# Interface mutations in a minibinder against a nucleoside diphosphate kinase regulator

A lone tryptophan, set in a strand near several arginines, marks the site examined here on the nucleoside diphosphate kinase regulator from Alphaproteobacteria. A 90-residue minibinder was modelled against this site, facing it mainly with helix 3, the following loop and parts of helices 4 and 5.

Target sequence: MNTTPTTERVRLPKVILDKTLINRLESLASSMMRRSPTLAERMMEELARAKLVAPEKLRSDIVTIGSAVTYRDLTSDRIRTVVLCYPEDEDIDQNRISVLTPVGVALLGLSAGATIPWLTRDDETRTLEVLTVSPPSTV

Starting binder sequence: SLSEALYNAVLAFKKNPEIGYSMVSKIGGISFEEAKKLLEEASLEVDTYGLGFSPEEQIEAMARFLERMLKNPKESPVEIMREVLEEIDQ

All structures and binding outcomes below came from computation, and none was measured experimentally. At each step, one mutation was made in the incumbent, the best design up to that point, and the variant was ranked against it.

## Helices 3 and 4

Step 1. With P55K, the binder was predicted to bind about as before, and the incumbent was retained. Binder Pro55, in helix 4, only grazed target Asp122 and Glu124, and the lysine only grazed Asp122. Binder Leu51 gained a contact with target Leu128. The added positive charge formed no salt bridge with the nearby acids, which may explain its lack of effect.

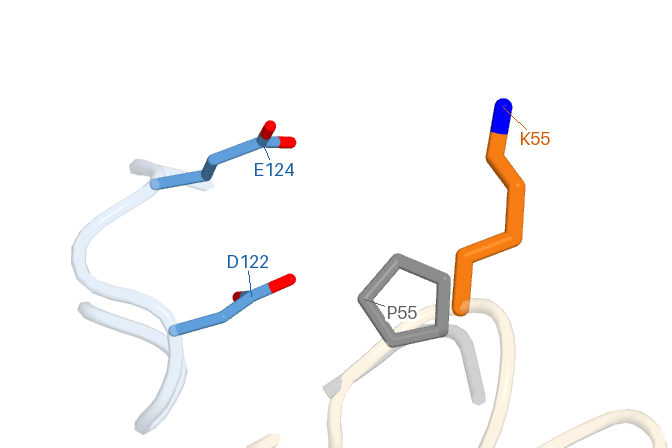
P55K near target Asp122 and Glu124, with the old side chain in gray, the new one in orange and target residues in blue. These views use one predicted model apiece and draw its polar contacts as dashes; the text follows the consensus of the predictions, so the two can differ.

Step 2. Once K37G was in the sequence, predicted affinity was lower, and the mutation was dropped. Binder Lys37, in helix 3, had only marginal contact with target Asp93, yet the variant could not be placed reliably on the target. So slight a contact hardly explains the result; glycine may instead have destabilized the helix.

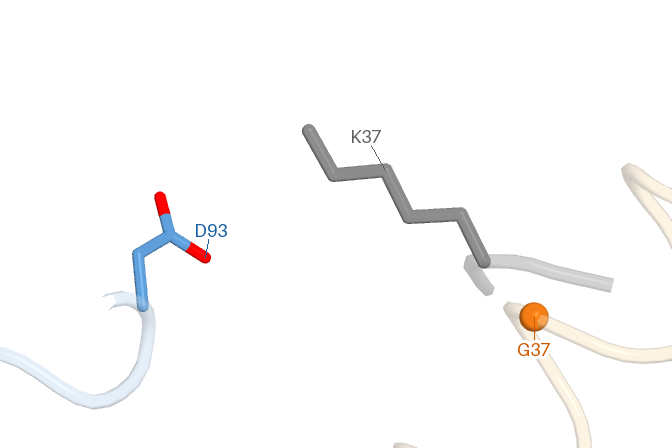
K37G shown with target Asp93.

Step 3. The binder next received L44E, and the computed outcome was a decline, so leucine stayed. Binder Leu44, in helix 3, rested against target Arg80 and Ile92, whereas the glutamate variant yielded no dependable binding geometry. Although glutamate could in principle pair with the arginine, the position appeared to need a nonpolar surface against the isoleucine.

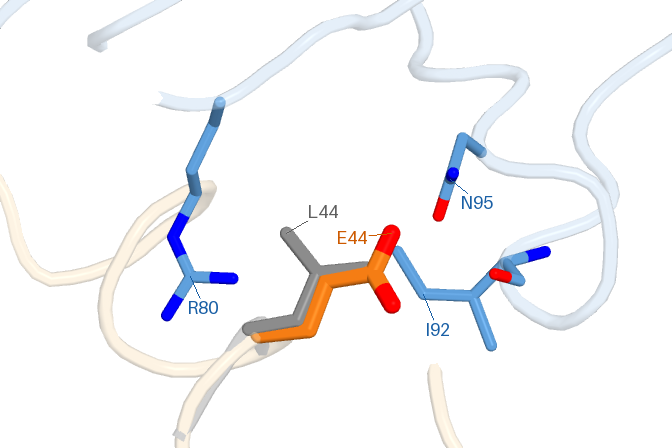
L44E overlaid on the earlier design's pose, with target Arg80, Ile92 and Asn95.

## Helix 5, the loop and the adjoining turn of helix 3

Step 4. R82E was expected to strengthen the complex, and the variant became the incumbent. In helix 5, binder Arg82 had formed a salt bridge with target Glu90; the glutamate paired with target Arg35 instead. Elsewhere, binder Ser43 gained a backbone hydrogen bond to target Arg80, and binder Leu51 reached target Leu128, although binder Lys14 came near the like charge of target Arg78. The benefit could have come from the new pairing, the accompanying adjustments or both.

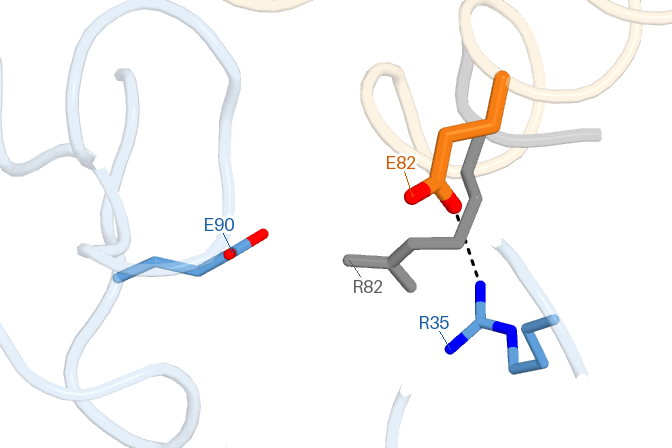
R82E shown with target Arg35 and Glu90.

Step 5. Variant L51R gave a large loss in predicted affinity and was discarded. Binder Leu51, in the loop after helix 3, nestled against target Pro102, Val103, Trp118, Arg126 and Leu128. With arginine there, the modelled complex became uncertain. A long, positively charged side chain probably suited neither this largely hydrophobic patch nor the target arginine within it.

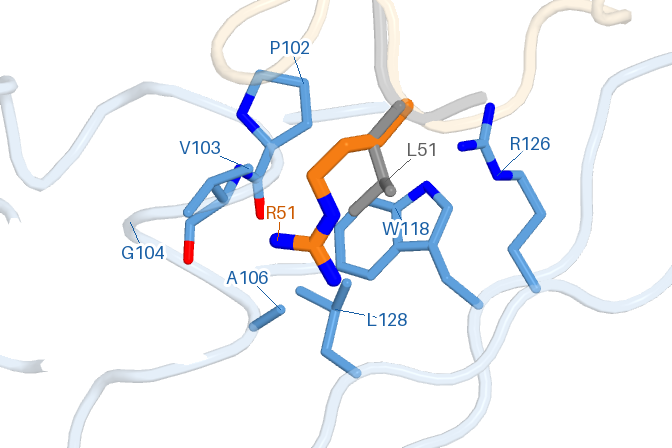
L51R overlaid on the earlier design's pose, with target residues including Pro102, Val103, Trp118, Arg126 and Leu128.

Step 6. With D47E, the binder was predicted to bind far less avidly, and aspartate was kept. Binder Asp47, in helix 3, formed salt bridges with target Arg78 and Arg80. Glutamate preserved the packing and charge pairing with Arg80 but lost Arg78, which paired with binder Glu40 instead. Because the charge was unchanged, the extra methylene presumably put the carboxylate out of position to engage the arginines together.

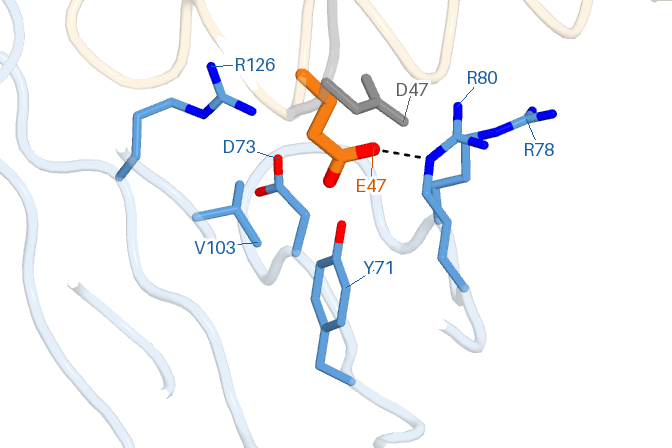
D47E among target residues including Tyr71, Asp73, Arg78 and Arg80.

Step 7. Once D89A was introduced, computed affinity was much higher, and the incumbent became R82E+D89A. Binder Asp89, in helix 5, had met target Arg121 through a salt bridge and a backbone hydrogen bond; alanine kept only the hydrogen bond. These contacts do not account for the gain. One possibility is that the carboxylate cost more to desolvate than its salt bridge returned.

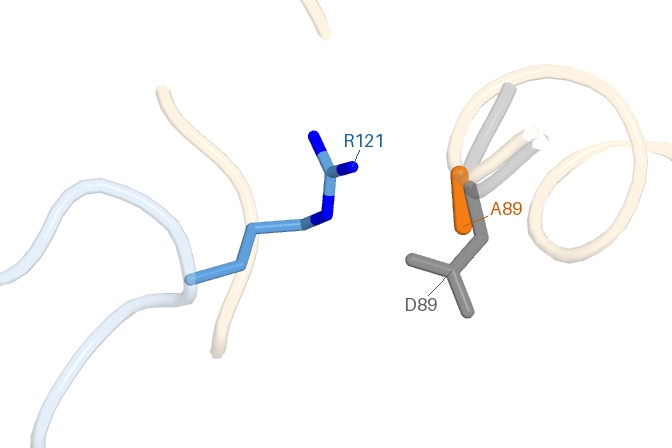
D89A shown with target Arg121.

## The helix 3 face opposite target Ile92

Step 8. The next change, L44H, brought a decline in modelled binding and was not carried forward. Histidine maintained the contact that binder Leu44 had made with target Ile92 but no longer lay against target Arg80. Together with L44E, this suggested that an aliphatic side chain fitted here better than either an acid or a flat, polar ring.

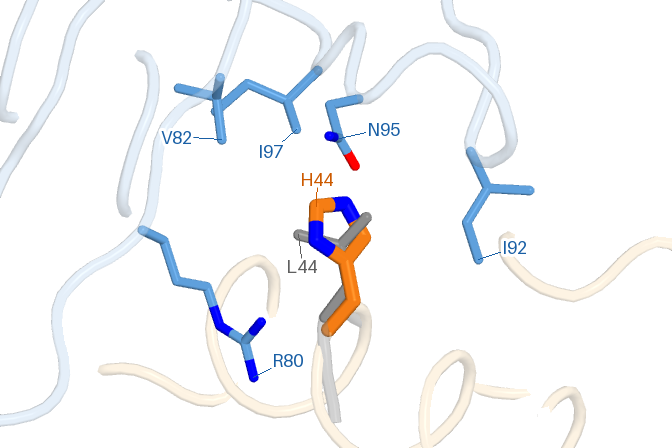
L44H shown with target Arg80, Val82, Ile92, Asn95 and Ile97.

Step 9. E45D was expected to weaken the complex greatly, and the incumbent stood. Binder Glu45 lay against target Ile92 and close to the like charge of target Glu90. Aspartate still touched Ile92 and was no longer close to Glu90, while binder Val78 gained contact with Ile92, so the contacts left the loss unexplained. Aspartate's poor helix propensity, or a charge held nearer the backbone beside a hydrophobic residue, may have contributed.

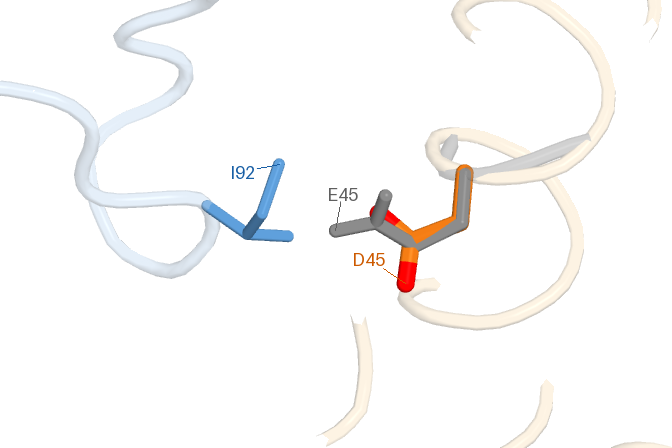
E45D shown with target Ile92.

## The end of helix 3 and the loop

Step 10. Variant L51N showed a large predicted affinity loss and was set aside. Binder Leu51 had covered the target patch around Pro102, Trp118 and Leu128, and with asparagine no trustworthy arrangement of the complex emerged. A small neutral amide had now fared as poorly as a long cation, pointing to lost hydrophobic packing as the shared cause.

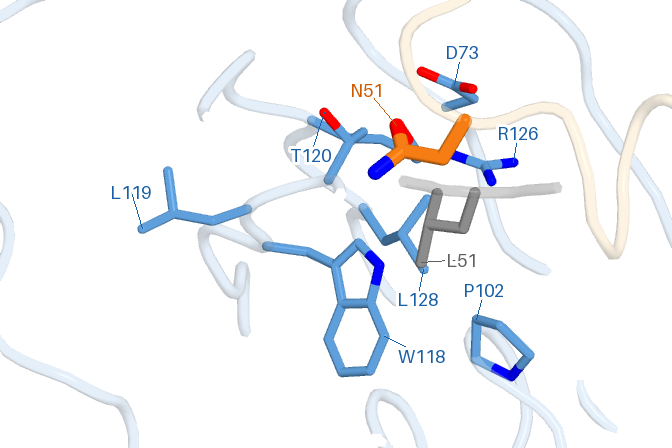
L51N among target residues including Pro102, Trp118, Arg126 and Leu128.

Step 11. With D47Y, the binder was modelled as binding much less avidly, and the mutation was rejected. Tyrosine removed the charge through which binder Asp47 had paired with target Arg78 and Arg80, and the variant's position on the target was left in doubt. Read alongside D47E, the result implied that this position needed both a negative charge and a short side chain.

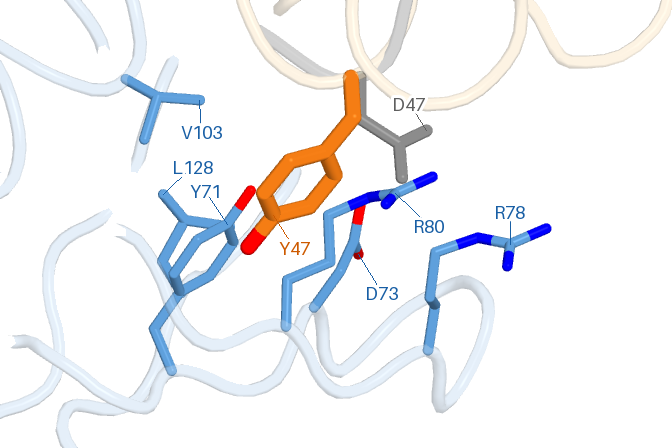
D47Y overlaid on the earlier design's pose, with target residues including Tyr71, Arg78 and Arg80.

Step 12. Once Y49T was in place, expected affinity was far lower, so tyrosine remained. Binder Tyr49, at the end of helix 3, hydrogen-bonded to target Glu90 and leaned on target Thr101. Threonine merely brushed target Thr101 and Pro102, and new packing between binder Thr48 and target Val103 did not compensate. Threonine also carries a hydroxyl, but it apparently lacked the reach and surface that the aromatic ring provided.

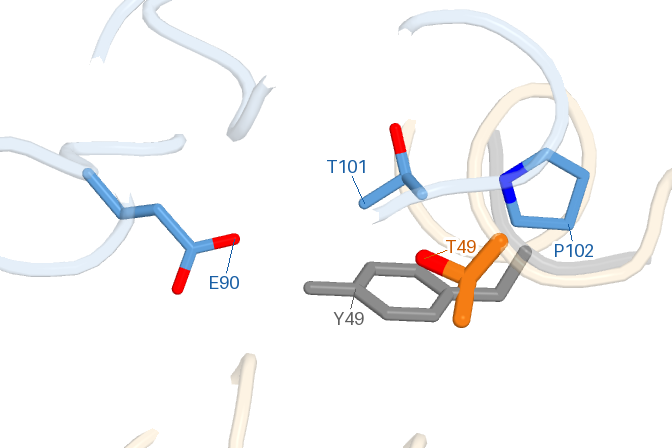
Y49T shown with target Glu90, Thr101 and Pro102.

Step 13. The loop was then altered by G52F; predicted binding declined, and glycine was retained. The main-chain hydrogen bond between binder residue 52 and target Arg121 survived, and the new ring added packing against target Pro102 and Trp118. Binder Glu45 also moved away from target Glu90. None of these changes explains a decline, but the loop may have relied on a backbone conformation that glycine adopts more easily.

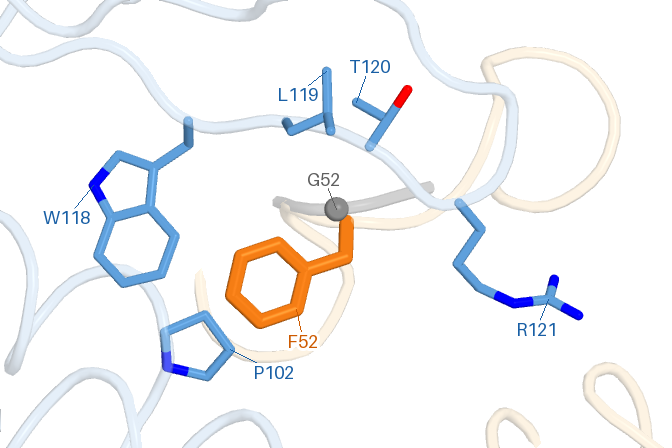
G52F shown with target Pro102, Trp118, Leu119, Thr120 and Arg121.

## Helical positions near target Arg121, Ile92 and Arg126

Step 14. A89L was expected to weaken the complex, and alanine was kept. Leucine lay against target Arg121, but the backbone hydrogen bond made by binder Ala89 disappeared, as did the salt bridge between binder Glu82 and target Arg35. The larger side chain may have displaced helix 5. Alanine had thus outranked both aspartate and leucine, consistent with a preference for a small residue.

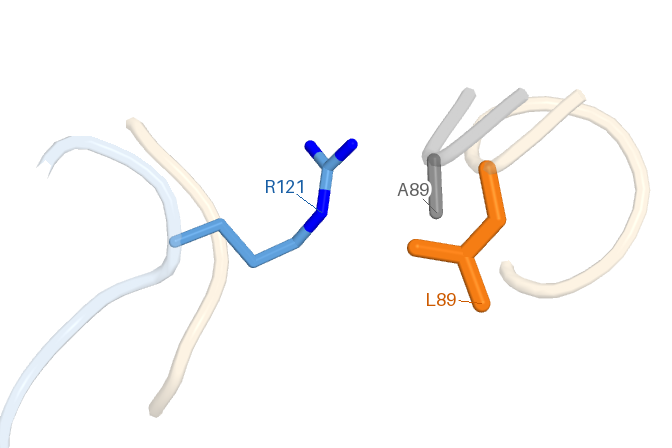
A89L shown with target Arg121.

Step 15. Variant E45V gave a gain in predicted affinity, and the mutation joined the incumbent. Valine preserved the packing of binder residue 45 against target Ile92 while removing a negative charge near target Glu90. Binder Val78 gained contact with Ile92 and binder Glu41 lost it. Since E45D had also eased the repulsion and recruited Val78, the likelier advantage was the nonpolar surface that valine presented to the isoleucine.

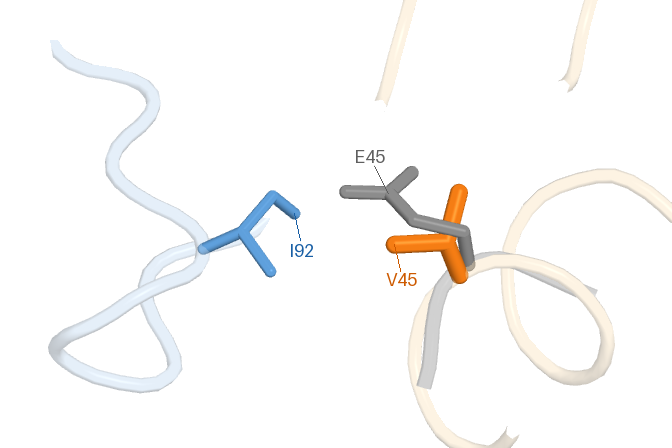
E45V shown with target Ile92.

Step 16. With E41S, the binder was expected to bind much as before, and the incumbent did not change. Binder Glu41, in helix 3, sat near the like charge of target Asp93, whereas serine made only glancing contact with target Ile92. Removing the apparent repulsion brought no clear benefit, perhaps because solvent already screened these charges.

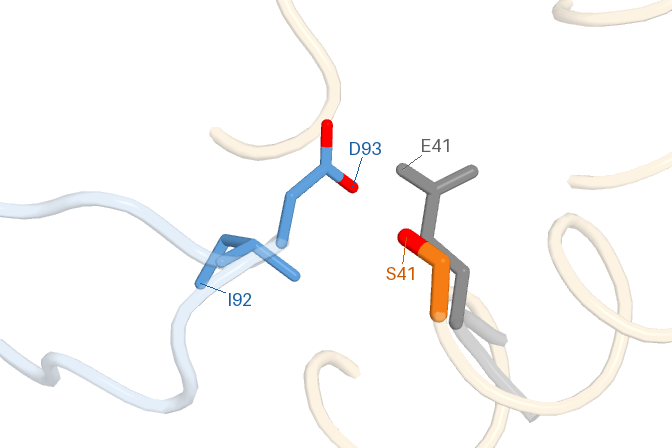
E41S shown with target Ile92 and Asp93.

Step 17. Once Q58F was in the sequence, modelled affinity was lower, and glutamine stayed. Binder Gln58, in helix 4, hydrogen-bonded to target Arg126, while phenylalanine found no consistent partner. Backbone hydrogen bonds from binder Phe53 to target Arg126 and from binder Ala89 to target Arg121 were also lost. In exchange, binder Leu51 gained a backbone hydrogen bond to Arg126, and binder Glu41 and Ser54 settled against target Ile92 and Asp122, respectively. The original polar network seemed to be worth more than these replacements.

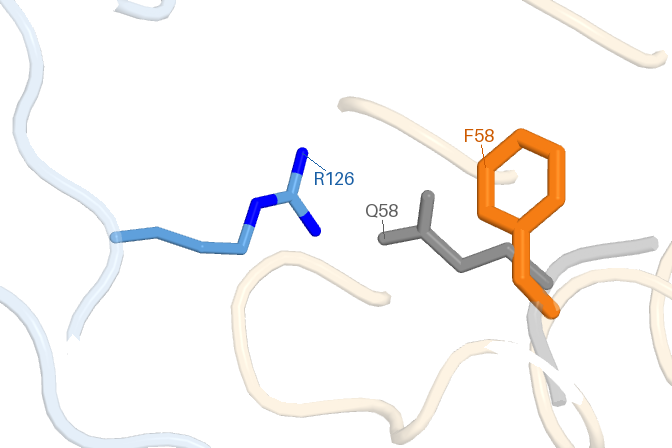
Q58F shown with target Arg126.

## The interface as a whole

The best design overall was E45V+R82E+D89A, whose predicted binding ranked far above that of the starting design and whose interface was modelled with confidence.

Final binder sequence: SLSEALYNAVLAFKKNPEIGYSMVSKIGGISFEEAKKLLEEASLVVDTYGLGFSPEEQIEAMARFLERMLKNPKESPVEIMEEVLEEIAQ

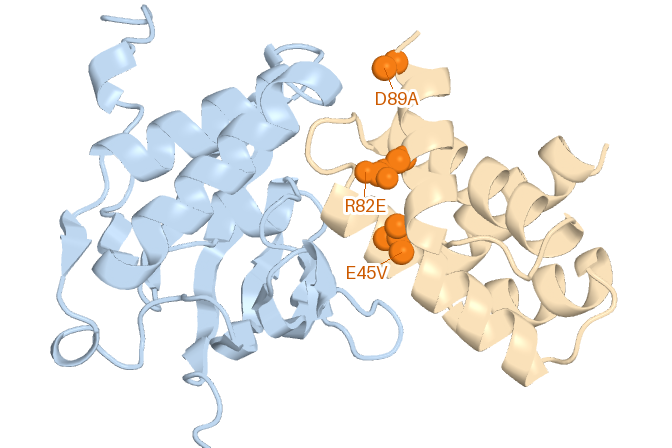
The final complex, with the target in pale blue, the binder in pale orange and the side chains of E45V+R82E+D89A as orange spheres.

The predictions favored an interface carried by helix 3 and the following loop. The largest losses among the original residues that were kept came at binder Leu51, on the hydrophobic patch around target Trp118; binder Asp47, a short acid pairing with target Arg78 and Arg80; and binder Tyr49, whose ring and hydroxyl reached target Thr101 and Glu90. Opposite target Ile92, aliphatic side chains ranked best, with leucine at binder position 44 and valine at 45.

Around this core, the predictions favored glycine at binder position 52, a hydrogen-bonding glutamine at 58 and a small residue at 89. Glutamate outranked arginine at 82, although its salt bridge to target Arg35 was not among the final contacts. The substitutions tried at binder positions 41 and 55 made little difference. The changes predicted to be worth avoiding were polar or charged residues at 44 and 51, acids at 45, larger side chains at 47, 52 and 89, a shortened one at 49, phenylalanine at 58, and glycine within helix 3 at 37.